# Worked Example: A Minibinder for a MarR-Type Protein

The target is an HTH marR-type domain-containing protein from Marinicaulis, and its sequence, possibly one domain of the whole protein, is: MLRRSNAGRAARARGMKQTDMTEKVKPLSSLGSDIQLLISILKCSSLITIPMEGEVSEPNDLTRHEMKVLVCLSGEGTLTGQEISQLMSMPAMNVSRALSNLHERGWLELVDDAGNRRRRPFRISAKGWRQYNAMLPEFRSVAERLFALLNKKDRRELQRLVNLLNDQLDNWAELADAEAKKKG

The binder at the outset, a minibinder of 67 residues, is: SFEQAILSFMAEVKPLVEKAAKAGDTEKYEQYLYAYNILKDFYRNNYNGPYDEKIEAKRRRRDGGRR

Computed backbone of the complex, before any changes:
Amino acid sequence: MLRRSNAGRAARARGMKQTDMTEKVKPLSSLGSDIQLLISILKCSSLITIPMEGEVSEPNDLTRHEMKVLVCLSGEGTLTGQEISQLMSMPAMNVSRALSNLHERGWLELVDDAGNRRRRPFRISAKGWRQYNAMLPEFRSVAERLFALLNKKDRRELQRLVNLLNDQLDNWAELADAEAKKKG
Amino acid sequence: SFEQAILSFMAEVKPLVEKAAKAGDTEKYEQYLYAYNILKDFYRNNYNGPYDEKIEAKRRRRDGGRR
């Protein structure tokens, strides 16, 4: 405080590159507002994985893909690996391995699909539901902290906006599948 | 594919980082580098990142230890 400010200005000028890179980066105006929003969404998605992995997945010996499959099935009920891959935008091999591991642990069960054994639909077993429900307090804790700065009105509006984006992305995925089937 | 779109976007941003660095444009450099690093972290997290490898390694040690 009683220091000469000239030395502080010179050091701050040299550190501006480093500091501005990590702590004081202004909005991404050079890339445009749509790209700024996209980057912010991707950052949010990446940062969420930290508490989810550390507080929910790892204590239950679950990979990230296994957790995604469990969450998907908990909401959808009974699905094949192909349906999960499409709904969650997950590579088919990652889905297949997650299903196999969860089934081996007894958390999933195969559903008899009226003689179509090639379809192989899965659902969460009774054991799987007990384990999934035991994780819900940790899920809730992460979610509460994530949204702690948002009031109920903002949370509702965020949900509405995310739903609109998901609708657009689902339509985009359908168009991409049509292009792949034409030629690949 | 979405994976290819992410890789394509990273490829578009990386030259912007390098160009800004050569020009001494600190603000653009930091903005482009920030975006590039976010894209890279997102890619790793969605396509077999270090966390899944850690869990898989623990499983291999358990399975290799059974007798």

The structures and the binding outcomes below are all a prediction model's reasonable guesses; none was measured.

## Isoleucine 38 to glutamate, tyrosine 51 to phenylalanine and arginine 59 to tyrosine

The first candidate carried three substitutions. Binder Ile38, in helix 2, packed on target Ile39, Leu42 and Lys43. Binder Tyr51, in helix 3, packed on target Glu53, Ser57, Glu58 and Thr63, and its side chain hydrogen-bonded to the backbone of Glu58 and Leu62. Binder Arg59, also in helix 3, hydrogen-bonded to the backbone of target Asp61 and formed a salt bridge with Glu66, though it lay near the like-charged Arg105.

What was modeled in this case was all three substitutions together, and they appeared to impair binding to the target severely. The starting design remained the baseline. The model gave no reliable placement for the new side chains. A charge at 38, a lost hydroxyl at 51 and a lost positive charge at 59 could each have contributed, but the trial cannot separate them.

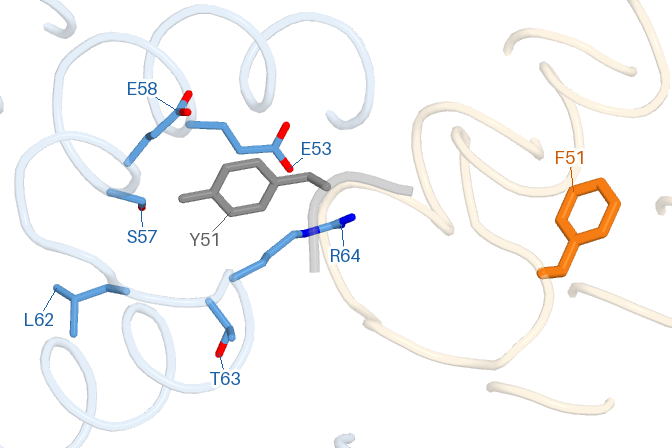
Tyrosine 51 to phenylalanine, with the old side chain gray, the new one orange and target residues Glu53, Ser57, Glu58, Leu62, Thr63 and Arg64 blue; the variant is laid onto the earlier pose. Throughout, dashed lines are the polar contacts of just the one model drawn; the description keeps to bonds found in a majority of the models.

## Asparagine 45 to isoleucine

Binder Asn45, in helix 2, touched the target through its own backbone, which hydrogen-bonded to target Arg64. The next candidate replaced its polar side chain with a hydrophobic one.

With isoleucine at position 45, the binder was predicted to hold the target more firmly, and this candidate became the baseline. Ile45 packed on target Ser46, Thr49 and Arg64. The likely reason is that a hydrophobic side chain gained from packing where the amide of asparagine had made no contact of its own.

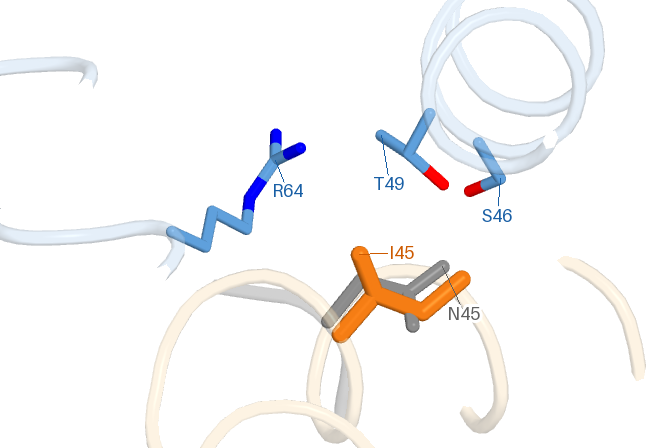
Asparagine 45 to isoleucine, beside target residues Ser46, Thr49 and Arg64.

## Phenylalanine 9 to alanine

Binder Phe9, in helix 1, packed on target Ile35. Substitution with alanine removed the aromatic ring and left only a methyl group.

It seemed that the alanine 9 variant would bind the target less strongly than the baseline, which was therefore kept. Ala9 made no lasting contact with the target. The small side chain probably offered too little hydrophobic surface to replace the ring.

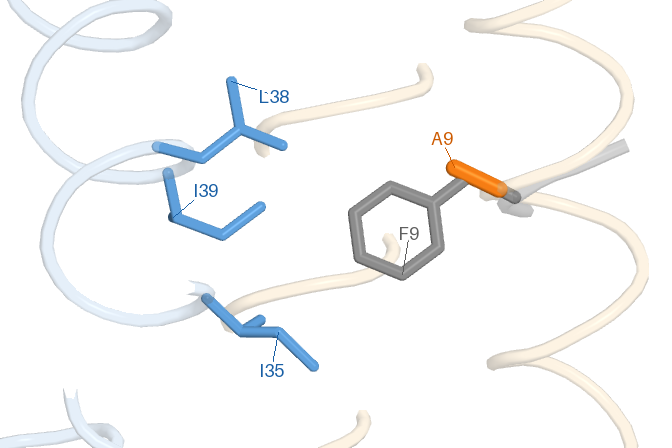
Phenylalanine 9 to alanine, near target residues Ile35, Leu38 and Ile39.

## Phenylalanine 9 to tyrosine

The same position was then given tyrosine, which keeps the aromatic ring and adds a hydroxyl. The residue being replaced was again Phe9, packed on target Ile35.

Applied to this binder, tyrosine at position 9 was predicted to be detrimental to binding the target, and the baseline did not change. Tyr9, like Ala9, held no stable contact. The added polar group may have been poorly suited to a hydrophobic neighbor such as Ile35.

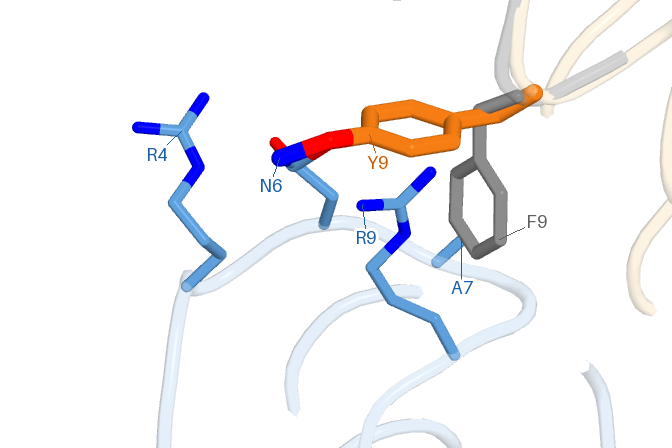
Phenylalanine 9 to tyrosine, with target residues Arg4, Asn6, Ala7 and Arg9 and the old binder laid onto the new pose.

## Glutamate 27 to alanine, glutamate 30 to glutamine and lysine 54 to serine

This candidate combined three substitutions. Binder Glu27, in helix 2, packed on target Val25. Glu30, in the same helix, had no consistent target contact. Binder Lys54, in helix 3, formed a salt bridge with target Glu58.

The predicted effect of the three substitutions on binding was strongly detrimental, and the baseline stood. No dependable pose emerged. Losing the positive charge that paired with Glu58 is a plausible cause, but the changes at 27 and 30 were made at the same time, so the loss cannot be assigned to any one of them.

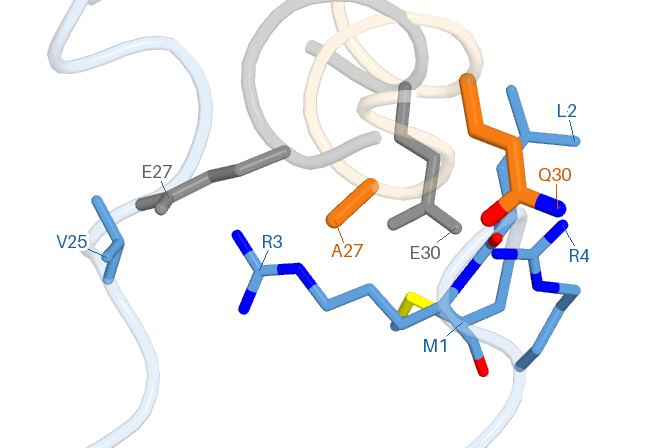
Glutamate 27 to alanine and glutamate 30 to glutamine, laid onto the earlier pose, with target residues Met1, Leu2, Arg3, Arg4 and Val25.

## Isoleucine 38 to leucine

Binder Ile38, which packed on target Ile39, Leu42 and Lys43, was next replaced alone. Leucine has the same number of carbons and is also hydrophobic, but it branches one carbon farther from the backbone.

What was modeled here was a change of shape with little change in polarity, and it appeared to impair binding to the target greatly. The baseline was retained. The model found no trustworthy pose, so there were no new contacts to compare. The difference in branching is a possible reason, since hydrophobicity alone would not explain the result.

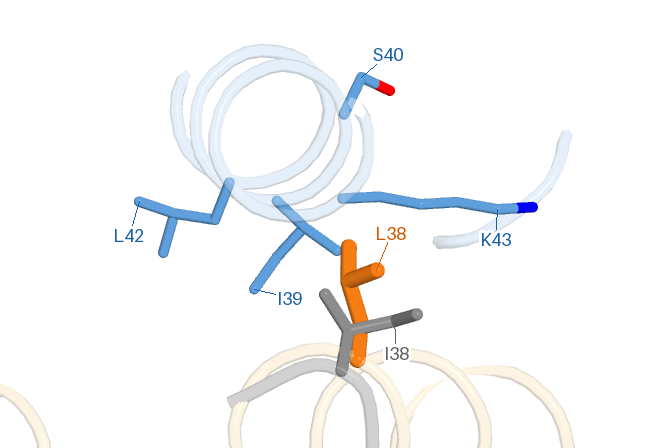
Isoleucine 38 to leucine, laid onto the earlier pose, with target residues Ile39, Ser40, Leu42 and Lys43.

## Arginine 59 to valine

In the baseline, binder Arg59 hydrogen-bonded to the backbone of target Asp61 and formed salt bridges with Asp61 and Glu66, with Arg105 nearby as a like charge. Valine is smaller, uncharged and unable to form any of these polar contacts through its side chain.

With valine at position 59, the binder was predicted to hold the target far less firmly, and the candidate was set aside. Its placement was not reliable. The probable reason is the loss of a positive charge facing two target acids.

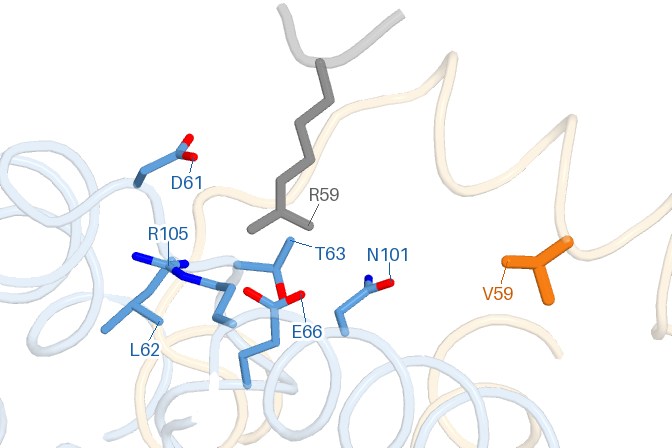
Arginine 59 to valine, laid onto the earlier pose, with target residues Asp61, Leu62, Thr63, Glu66, Asn101 and Arg105.

## Tyrosine 51 to glutamate

Binder Tyr51 now packed on target Glu53, Ser57, Glu58, Thr63 and Arg64, and its side chain still hydrogen-bonded to the backbone of Glu58 and Leu62. Glutamate exchanged the ring for a negative charge.

It seemed that the glutamate 51 variant would bind the target much less strongly than the baseline, which stayed in place. No clear pose was obtained. Apart from losing the aromatic packing, the new acid would probably have been repelled by target Glu53 and Glu58.

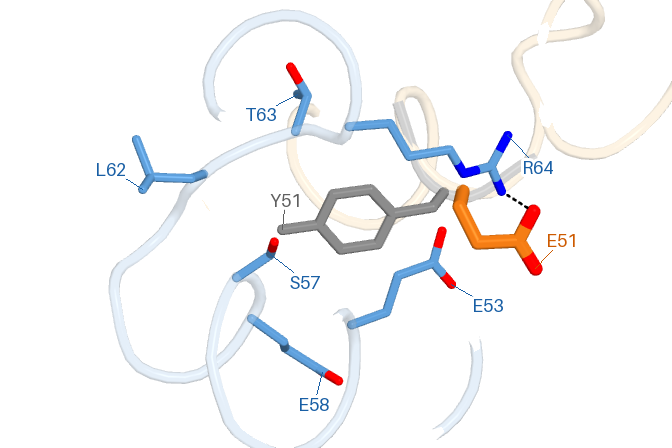
Tyrosine 51 to glutamate, with target residues Glu53, Ser57, Glu58, Leu62, Thr63 and Arg64.

## Arginine 59 to glutamate

Position 59 was tested again, this time with its charge reversed. Arg59 still had its salt bridges to target Asp61 and Glu66 and its hydrogen bond to the Asp61 backbone.

Applied to this binder, glutamate at position 59 was predicted to be highly detrimental to binding the target, and the baseline was unchanged. Again the model could not place the binder with confidence. Repulsion between the new acid and target Asp61 and Glu66 is the likely reason; nearby Arg105 evidently did not compensate.

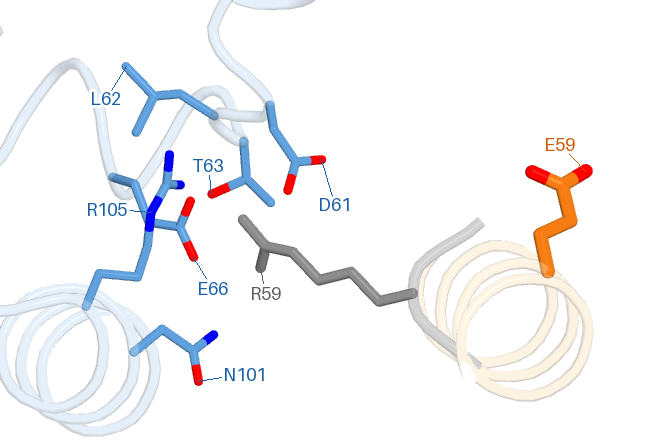
Arginine 59 to glutamate, laid onto the earlier pose, with target residues Asp61, Leu62, Thr63, Glu66, Asn101 and Arg105.

## Glycine 49 to aspartate

Binder Gly49, in the loop between helices 2 and 3, had no steady contact with the target. Aspartate gave the position a short, negatively charged side chain.

The predicted effect of aspartate 49 on binding was favorable, and the candidate became the new baseline. Asp49 formed a salt bridge with target Arg64, although it also lay near the like-charged Glu53. Elsewhere, Phe9 gained packing on target Leu38 and Ile55 on Leu62, while Ile45 lost its contact with Thr49. The new salt bridge is the simplest explanation.

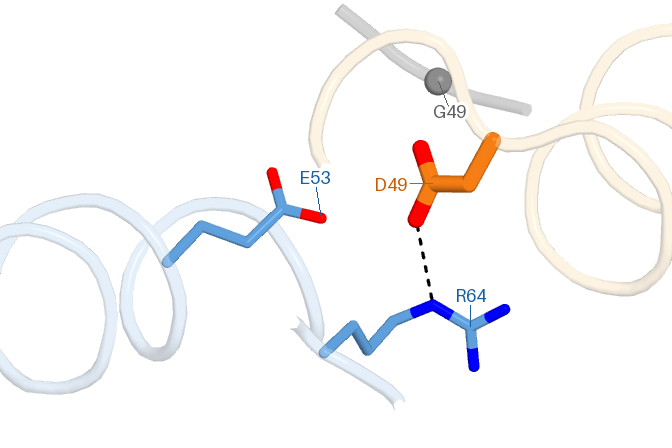
Glycine 49 to aspartate, with target residues Glu53 and Arg64.

## Arginine 62 to asparagine

Binder Arg62, in helix 3, formed a salt bridge with target Asp61. Asparagine kept the position polar but removed the charge.

What was modeled in this case was the loss of one charged contact, and it appeared to leave binding to the target about the same. The baseline was kept. Asn62 had no stable contact, and binder Gln31 no longer packed on target Leu28. Perhaps the Asp61 contact at 62 mattered little because Arg59 also paired with that acid.

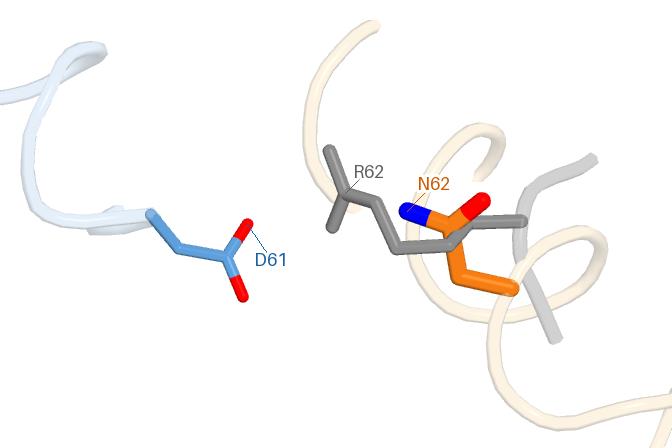
Arginine 62 to asparagine, with target residue Asp61.

## Alanine 35 to leucine

Binder Ala35, in helix 2, packed on target Ile39. Leucine offered a larger hydrophobic side chain at the same place.

With leucine at position 35, the binder was predicted to hold the target far less firmly, and the baseline remained. Leu35 still packed on Ile39, but Phe9 lost target Leu38, and Gln31 lost Pro27 and Leu28. The added bulk may have disturbed the fit around it.

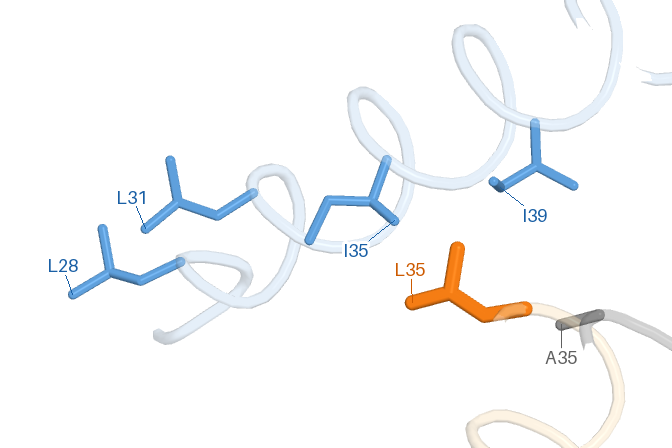
Alanine 35 to leucine, with target residues Leu28, Leu31, Ile35 and Ile39.

## Tyrosine 51 to lysine

Tyr51 was also replaced with lysine, a positively charged residue placed among target acids. The tyrosine's packing and its hydrogen bonds to the Glu58 and Leu62 backbone were as before.

It seemed that the lysine 51 variant would bind the target much less strongly than the baseline, which was kept. Lys51 did form a salt bridge with target Glu53, and Ile45 and Asn46 gained contacts with Thr49 and Lys68. Yet Tyr51's packing and hydrogen bonds were gone, as were Lys54's salt bridge with Glu58, Asp52's packing on Arg64 and Phe9's on Leu38. One new ion pair probably could not replace the tyrosine's combined contacts.

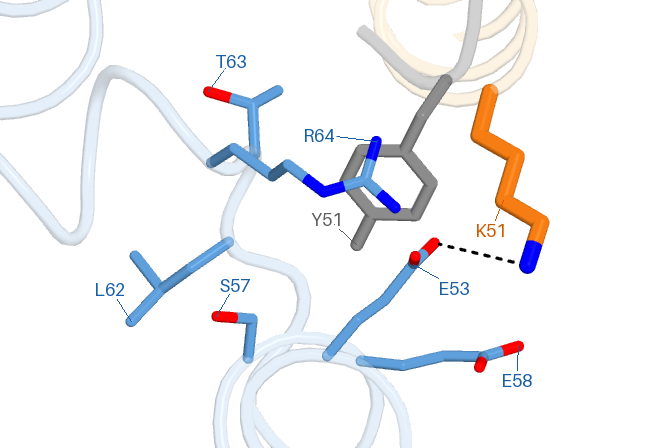
Tyrosine 51 to lysine, with target residues Glu53, Ser57, Glu58, Leu62, Thr63 and Arg64.

## Lysine 19 to glutamate, isoleucine 38 to valine and asparagine 48 to methionine

Three substitutions were combined here. Binder Lys19, in helix 1, and Asn48, at the end of helix 2, had no steady target contacts in the baseline. Ile38 packed on target Ile39, Leu42 and Lys43.

Applied to this binder, the three substitutions together were predicted to be beneficial for binding the target, and all were carried forward in a new baseline. Val38 kept all three contacts, while Glu19 and Met48 made none that lasted. The pose shifted: Tyr34 moved its packing from target Leu28 to Ile39, Ile45 no longer packed on Arg64, and Tyr47 lost Pro91. These contacts do not show which substitution helped.

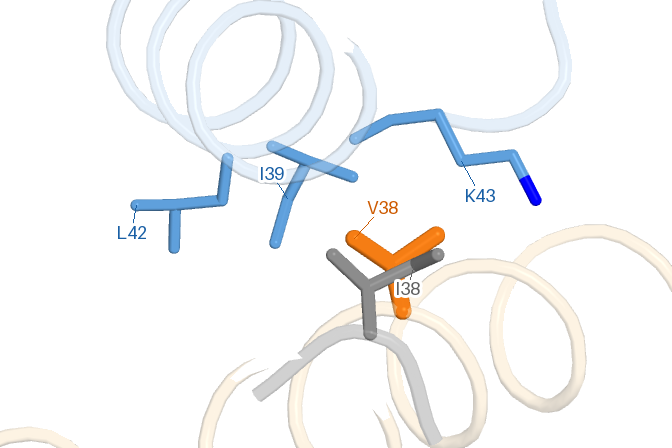
Isoleucine 38 to valine, with target residues Ile39, Leu42 and Lys43.

## Isoleucine 45 to glutamine, aspartate 49 to glutamate and aspartate 52 to asparagine

This candidate also changed three positions. Binder Ile45 packed on target Ser46, and its backbone hydrogen-bonded to Arg64. Asp49 was now only marginally in contact with Arg64, His65 and Asn94. Asp52, in helix 3, packed on Thr63 and Arg64 and hydrogen-bonded to His65 and the Arg64 backbone.

The predicted effect of this trio on binding was detrimental, and the baseline held. Gln45 kept the backbone hydrogen bond but lost the packing on Ser46. Glu49 gained a hydrogen bond to His65, and Asn52 preserved the contacts of Asp52. The lost packing at 45 may have contributed, but the three effects were not separated.

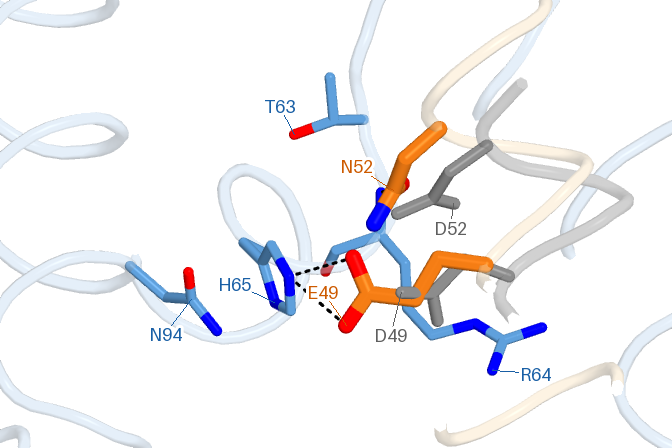
Aspartate 49 to glutamate and aspartate 52 to asparagine, with target residues Thr63, Arg64, His65 and Asn94.

## The resulting design

The best design was the candidate that introduced glutamate 19, valine 38 and methionine 48, on top of isoleucine 45 and aspartate 49. It was predicted to bind far better than the starting design, and its sequence is: SFEQAILSFMAEVKPLVEEAAKAGDTEKYEQYLYAYNVLKDFYRINYMDPYDEKIEAKRRRRDGGRR

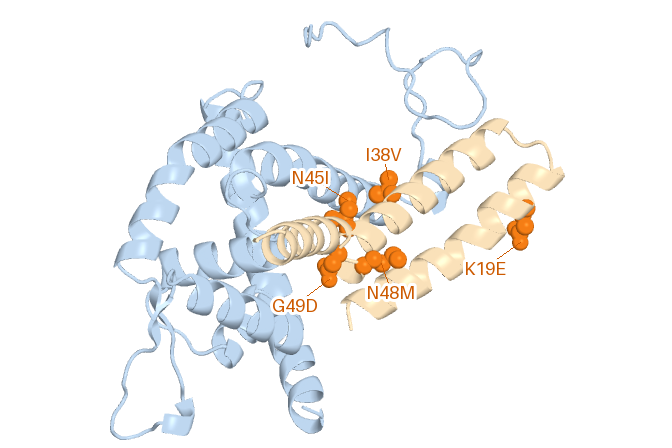
The whole complex, with the target pale blue, the binder pale orange and the side chains that differ from the start shown as orange spheres.

## What this target wants from a binder

The predictions favored a binder that meets the target in two ways. Helix 2 supplies hydrophobic contacts around target Ile39 and Leu42. Position 38 favored isoleucine or valine, both branched next to the backbone; leucine was much worse, and glutamate failed as part of a group. Position 35 favored small alanine over leucine. In helix 1, position 9 favored phenylalanine, as neither alanine nor tyrosine held its place. At position 45, isoleucine improved on asparagine, while glutamine appeared only in a weaker combination.

Helix 3 meets a more polar surface. Position 51 favored tyrosine, which combines aromatic packing with side-chain hydrogen bonds; glutamate and lysine were each much worse, and phenylalanine was tried only in a failed group. Position 59 favored arginine, opposite target Asp61 and Glu66. Valine and glutamate each failed there alone, and tyrosine failed in a group. Arginine 62, by contrast, seemed dispensable.

Other lessons are less certain. Aspartate 49 helped when introduced, but its contact with target Arg64 weakened after the pose shifted. Lysine 54 faces target Glu58, and its value was never isolated. The predictions therefore advise against placing acids near target Glu53, Glu58, Asp61 and Glu66 without a compensating contact, adding bulk at 35, or trading Tyr51 or Arg59 for a residue that makes only part of their contacts.